Scientist: The target is a bacterial CARDB domain-containing protein: MKNYKIHGWKFCLIYIFGYFIFCGLPESLADEKKKYEPIVHGVMIVSMNIPLLETIGNKVNVDVVIGNERTTNVTTILTITCLTTKQLIGREAETLDGLSSKRIVYSWDTSGLKEDTYTIRAELEKVPGETYVDDNSRQVNIFMIP

The starting minibinder is: SPIEERRAERRAVVEEIRQLLAIIRGKYGPDPGLDEVLRDIEAVDGDTRAAERTADDEGDEPVSATFREKSQPVIDKLFAVMNGLKAAR

Predicted structure:
């Protein structure tokens, strides 16, 4: 039997302007009938924000907030890609103190694109021992106009 | 102030949706799906403004959370309608 716990951690209640609201699970007072693998948190995409539309040729800011759900220092790799074109927008190692967050902004060059919808993905490399990775990635859409 | 900033941000999202709707209607002409998206975002905006009138400082943060929850499906529908209109050409 496994209890799911977040040890006094309130990080997930930090409300950051963006598309995704992360709410951590409160510590359960009684969780005695469950049998499942431990849920082990690590890093997360707290928010991801881009414009819904932009003119082709302008730089587009890809605004990402990442978080560390652990009490200890972690290092992860943040990768931003345009899935539609398979373009790498940014890739950087990021070190986060325990229970902290960091805002990272990448400038996406849209020169040479055509009028269309583009899907932008942010993804964090899982950290050692992390089993809960559903919050490690996020996708958003933008329409590019001439 | 933080309250004014949050309200301005909610307004900006609604306006961005309206701008995209106008562009797509101009490109593909009238479409019942676009009309539906417009009605949906106007309803979300109206409900949001009504909630704002009764919220104090502590109550305004939940208004933003509700706005994001309610506006996301409208954005998703807009992109789905756009994809359908593009595919029909």
């Amino acid at each position: 039997m496994k209890n799911y716990k977040i040890h006094g951690w309130k990080f997930c209640l930090i409300y950051i302007f963006g598309y995704f609201i992360f709410c951590g699970l409160p510590e359960s007072l009684a969780d005695e009938k469950k049998k499942y693998e431990p849920i082990v948190h690590g890093v997360m995409i707290v928010s991801m924000n881009i414009p819904l539309l932009e003119t082709i040729g302008n730089k587009v800011n890809v605004d990402v907030v990442i978080g560390n759900e652990r009490t200890t220092n972690v290092t992860t790799i943040l990768t931003i890609t345009c899935l539609t074109t398979k373009q790498l927008i940014g890739r950087e190692a990021e070190t986060l103190d325990g229970l902290s967050s960091k805002r990272i902004v990448y400038s996406w060059d849209t020169s040479g694109l055509k009028e269309d919808t583009y899907t932008i993905r942010a993804e964090l490399e899982k950290v050692p021992g992390e089993t809960y990775v559903d919050d490690n990635s996020r996708q958003v859409n933008i329409f590019m106009i001439p | 102030s933080p309250i004014e900033e949050r309200r301005a941000e909610r307004r900006a999202v609604v306006e961005e949706i309206r701008q995209l709707l106008a562009i797509i209607r101009g490109k593909y002409g009238p479409d019942p799906g676009l009309d539906e998206v417009l009605r949906d975002i106007e309803a979300v905006d109206g409900d949001t403004r009504a909630a704002e009138r009764t919220a104090d400082d502590e109550g305004d943060e939940p208004v933003s959370a509700t706005f994001r929850e309610k506006s996301q499906p409208v954005i998703d529908k807009l992109f789905a309608v756009m994809n359908g209109l593009k595919a029909a050409r």

Every structure and every effect on binding here is computed, a prediction model's judgment of the interface rather than a measurement.

What does I23L do in the binder's first helix?

Colleague: It is predicted to bind more weakly. I23 rests against target I145, whereas leucine meets target L53. The binder shifts, and its I24 loses target F143.

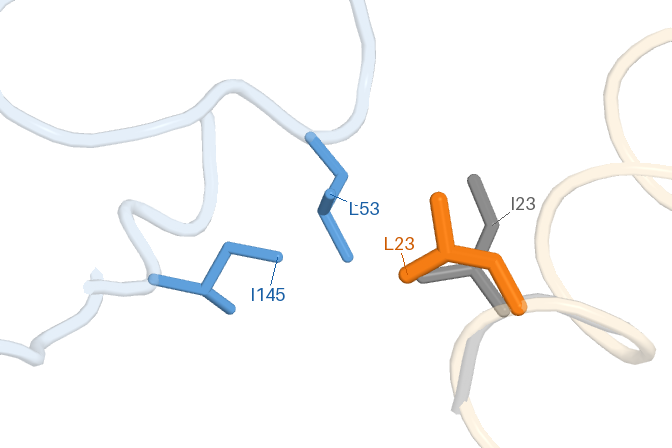
I23L beside target L53 and I145, with the old side chain gray, the new one orange and target residues blue. The close-ups each come from a single predicted structure, whose polar contacts are dashed; the text follows the consensus of the predictions, so the two can differ.

Scientist: And K86V, in the third helix?

Colleague: That is predicted to be deleterious. Valine trades a salt bridge with target D116 for nonpolar contact with target F143. Binder F79 and N83 gain contacts, but apparently these cannot replace the charge pair.

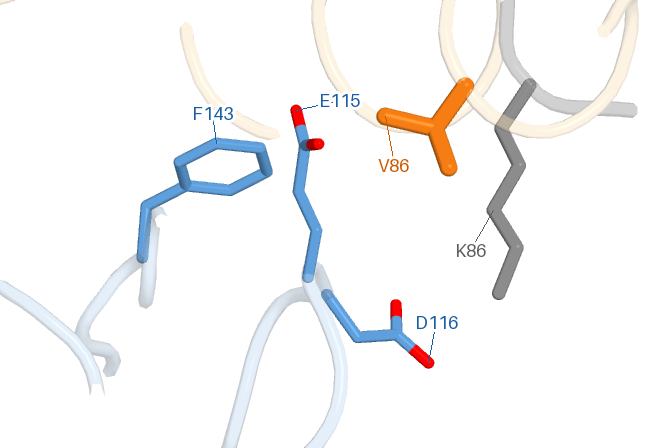
K86V with target E115, D116 and F143.

Scientist: What about I75P with F79I, in that same helix?

Colleague: The pair is predicted to be severely damaging. In the starting design, I75 touches target L52, and F79 lies against target T117, N141 and I142. The variant cannot be placed reliably. Proline may disrupt the helix and isoleucine may cover less surface, but their effects aren't separated.

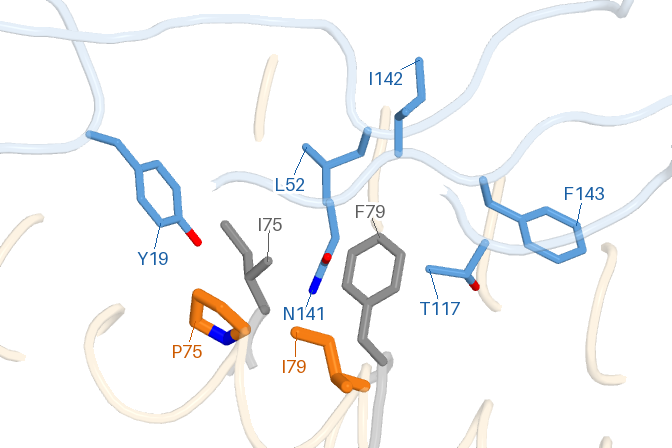
I75P and F79I with target L52, T117, N141, I142 and F143.

Scientist: How does K27Y with R68D fare?

Colleague: It is predicted to bind more tightly, so both swaps enter the reference, our running best. K27's salt bridge with target E115 becomes a tyrosine hydrogen bond, with the ring against target E115 and P146. The binder resettles, shedding some contacts while its Y28 gains target E115 and F143. Position 68 has no consistent contact either way, so K27Y seems the likelier cause, though it isn't isolated.

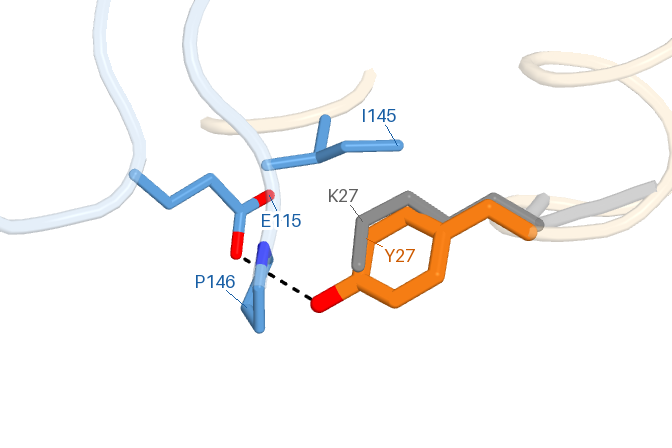
K27Y with target E115, I145 and P146.

Scientist: Suppose we add L20Y and M82L.

Colleague: That variant is far inferior by the score. Position 20 still meets target L52 and L53, and position 82 still meets target F143. However, the binder moves, and despite gains elsewhere, its E16 loses target L52 and its I24 loses target F143.

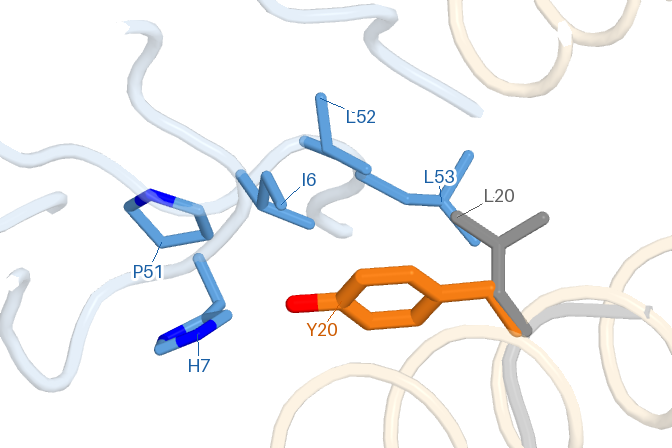
L20Y, from the paired swap, with target P51, L52 and L53.

Scientist: What happens with Y28F, in the first helix?

Colleague: It is predicted to destabilize the complex greatly. Y28 hydrogen-bonds to target E115 and leans on target F143. Phenylalanine lacks only the hydroxyl, yet no dependable binding arrangement emerges, suggesting that the hydrogen bond helps position the binder.

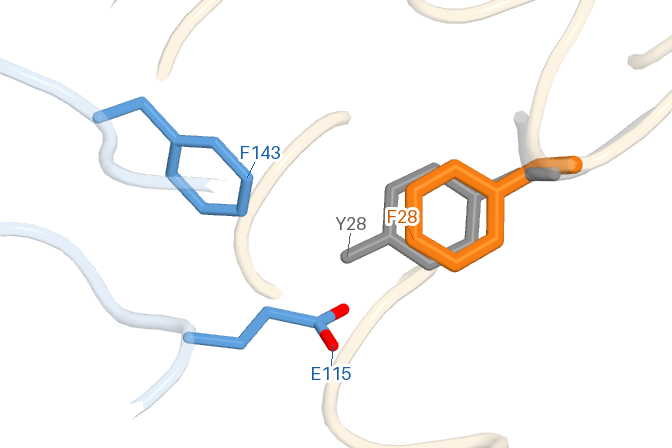
Y28F with target E115 and F143.

Scientist: And E16T together with L20M?

Colleague: They are predicted to be deleterious. In the first helix, E16 lies against target L52 and hydrogen-bonds to its backbone, while threonine makes no lasting contact. Methionine keeps leucine's partners, target L52 and L53, but binder Y28 slips off target F143. Either swap could be responsible.

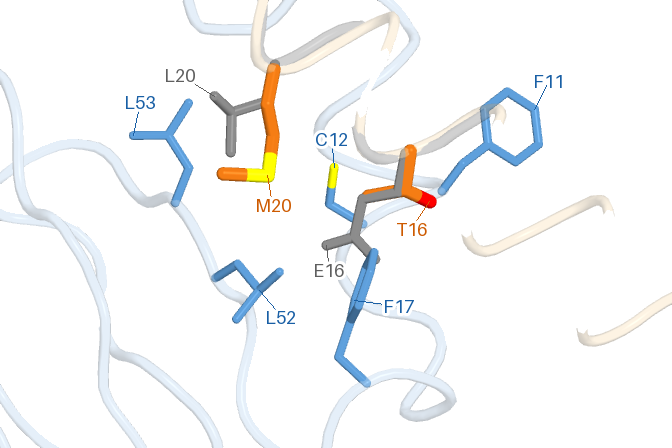
E16T and L20M with target residues including L52 and L53.

Scientist: What does M82L do alone?

Colleague: It is predicted to bind much more weakly. Leucine still touches target F143, but the binder shifts and its I24 loses that ring. Perhaps flexible, unbranched methionine fits beside it in a way that leucine cannot.

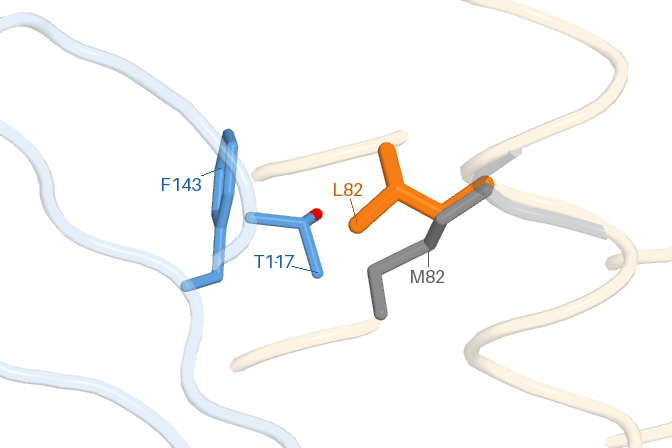
M82L with target T117 and F143.

Scientist: And L20Y alone?

Colleague: It is inferior by the score, though less drastically. Tyrosine keeps target L52 and L53, but binder E16 loses its hold on L52, and binder I24 leaves target F143. The bulky ring may push the first helix out of position.

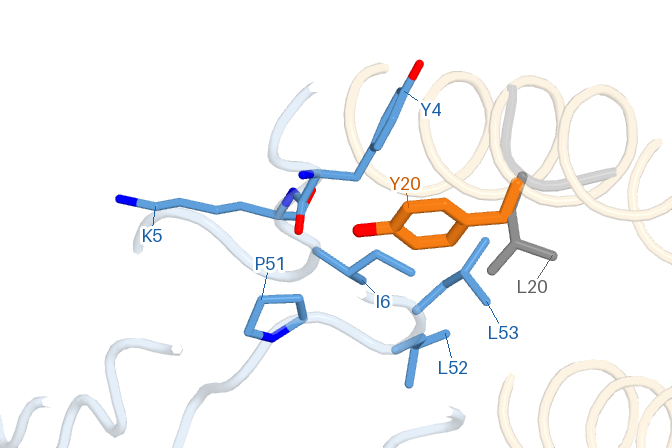
L20Y with target residues including P51, L52 and L53.

Scientist: How about E16R with K86I?

Colleague: That combination is predicted to be highly damaging. One swap reverses the charge beside target L52. The other removes the lysine that touches target E115 and pairs with target D116. With no trustworthy placement for the variant, the blame can't be divided.

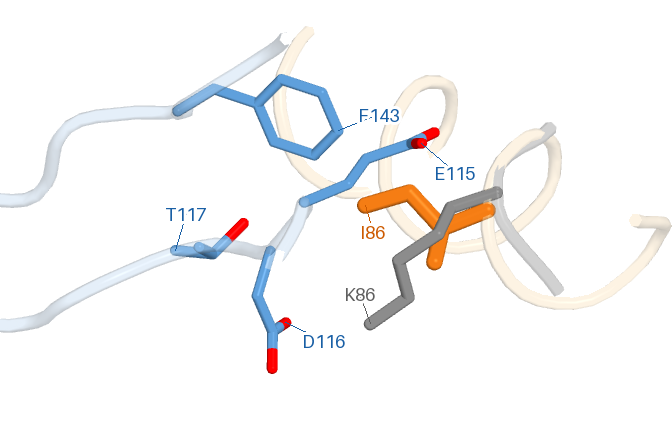
K86I with target E115, D116, T117 and F143.

Scientist: What about I17L and Y27F, both in the first helix?

Colleague: They are predicted to destabilize the complex substantially. Position 17 only grazes target L52 with either residue. F27 keeps target P146 but loses target E115, and binder E16 and I24 also lose contacts. The missing hydroxyl is a plausible cause, although I17L may contribute.

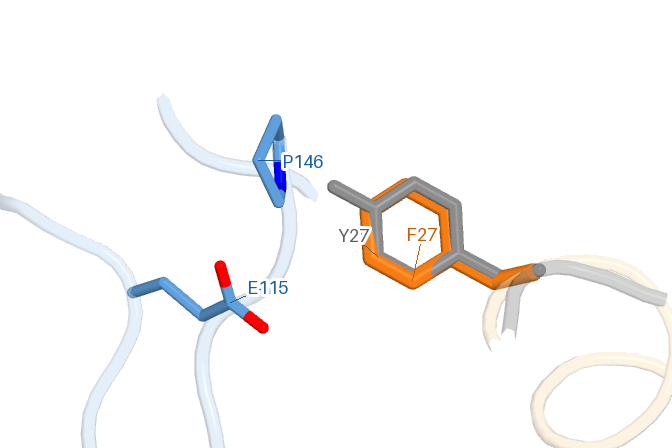
Y27F with target E115 and P146.

Scientist: What is the effect of E16V?

Colleague: The variant is predicted to bind far more weakly. Both the contact with target L52 and the backbone hydrogen bond disappear, and binder I24 comes away from target F143. Valine is short and has no polar side-chain group, so glutamate's reach and polarity probably matter.

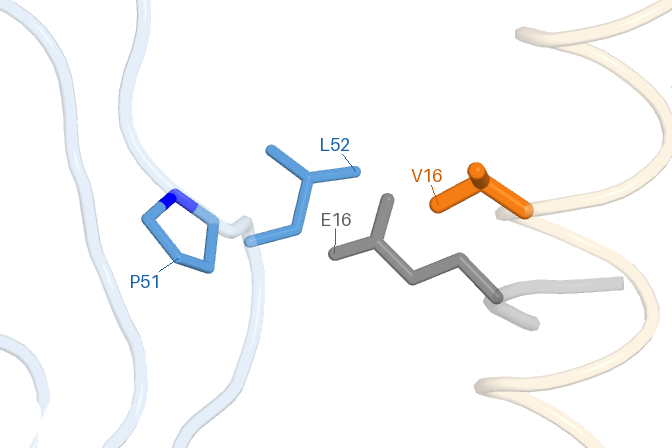
E16V with target P51 and L52.

Scientist: And E16R paired with N83R?

Colleague: That is predicted to be strongly deleterious. E16 hydrogen-bonds to the backbone of target L52, and N83, in the third helix, to target T117. Long, positive arginines may suit neither site, but the modelled complex is too uncertain to show their contacts.

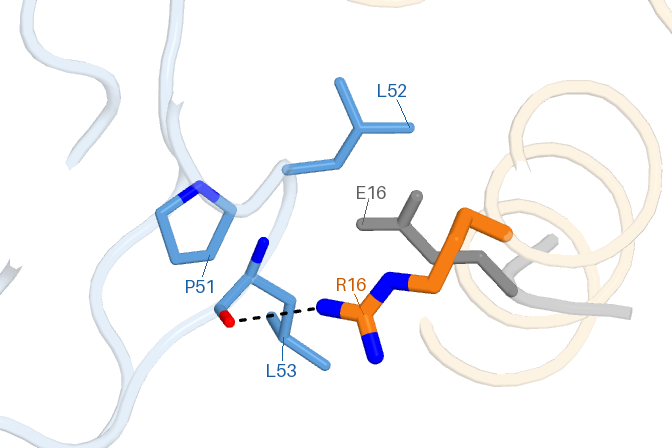
E16R with target P51, L52 and L53.

Scientist: What if N83R comes with K86A?

Colleague: It is far inferior by the score, with no convincing docked structure. Alanine cannot form the salt bridge with target D116, and arginine may disturb the hydrogen bond to target T117. The cost of N83R itself remains unknown.

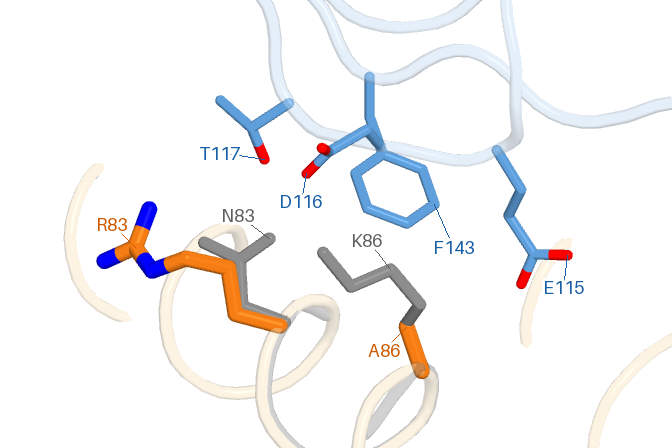
N83R and K86A with target E115, D116, T117 and F143.

Scientist: How does F79I do by itself?

Colleague: It is predicted to be very damaging. In the reference, F79 spans target L52, T117, N141, I142 and F143. With isoleucine, the binder finds no reliable position, presumably because a smaller, branched side chain cannot cover that broad patch.

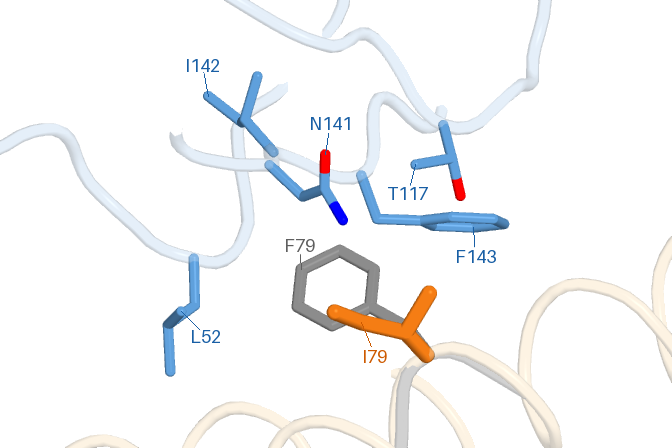
F79I with target L52, T117, N141, I142 and F143.

Scientist: And E16D with F79Y?

Colleague: That variant is predicted to bind much more weakly, and its placement is unresolved. Aspartate keeps the charge but may fall short of target L52, while tyrosine adds a hydroxyl that the patch around target I142 may not accommodate. Neither explanation is tested separately.

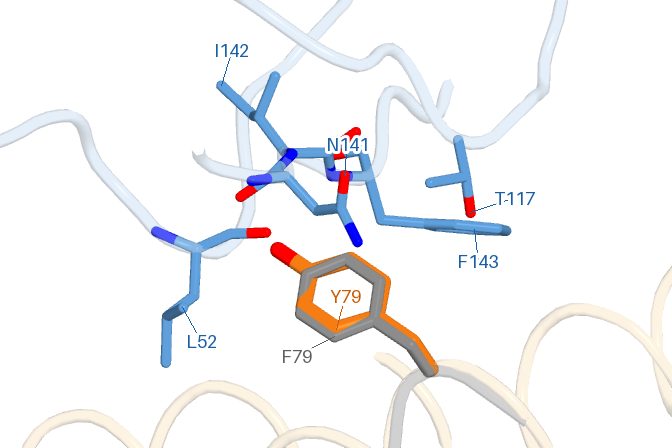
F79Y with target L52, T117, N141, I142 and F143.

Scientist: What does L20V do?

Colleague: It is predicted to stabilize the complex greatly, and it joins the reference. Valine keeps leucine's contacts with target L52 and L53, the binder stays in place, and its Y27 gains target I145. Given the variants with tyrosine and methionine here, a compact side chain may let the helix sit more snugly, though the contacts alone hardly explain so large a gain.

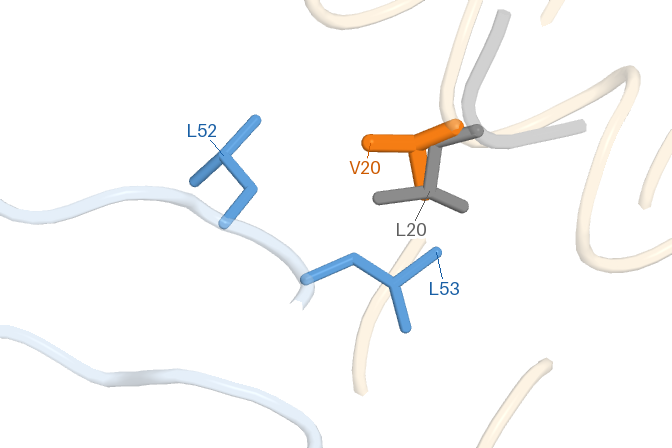
L20V with target L52 and L53.

Scientist: And Y27R with E69A?

Colleague: The pair is predicted to be neutral, so the reference stays. Arginine replaces the hydrogen bond to target E115 with a salt bridge and still lies along target I145 and P146. Binder Y28 loses its packing against target E115 and F143, so gains and losses may cancel. Position 69, in the third helix, has no regular partner in either design.

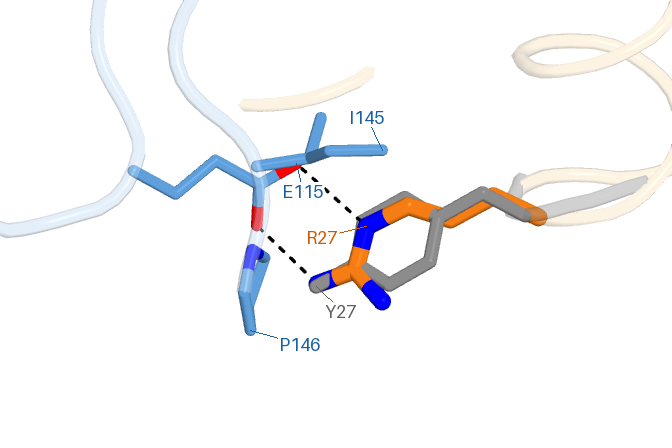
Y27R with target E115, I145 and P146.

Scientist: Which design comes out best overall?

Colleague: The one carrying L20V, K27Y and R68D, which is predicted to bind far more tightly than the start, with a confidently modelled interface: SPIEERRAERRAVVEEIRQVLAIIRGYYGPDPGLDEVLRDIEAVDGDTRAAERTADDEGDEPVSATFDEKSQPVIDKLFAVMNGLKAAR

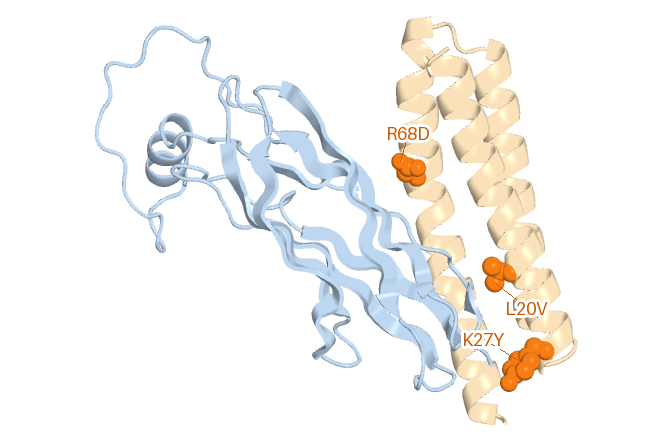
The final complex, with the target pale blue, the binder pale orange and side chains that differ from the start as orange spheres.

Scientist: So what does this target want from a binder?

Colleague: The predictions favor a nonpolar center with polar contacts around it. Target L52, L53 and F143 are covered by a compact valine at binder position 20, isoleucines at 23 and 24, phenylalanine at 79 and methionine at 82.

Around them, they favor glutamate at 16 for the backbone of target L52, and tyrosines at 27 and 28 donating hydrogen bonds to target E115. Arginine appears tolerated at 27, at least alongside E69A. Binder N83 hydrogen-bonds to target T117, and binder K86 supplies a positive charge for target D116.

The predictions argue against adding bulk at 20, shortening 16, removing the ring at 79, or stripping the polar groups that face target E115 and D116. Even mild-looking swaps such as I23L and M82L are predicted to weaken binding, so a side chain's shape deserves as much attention as its chemical class.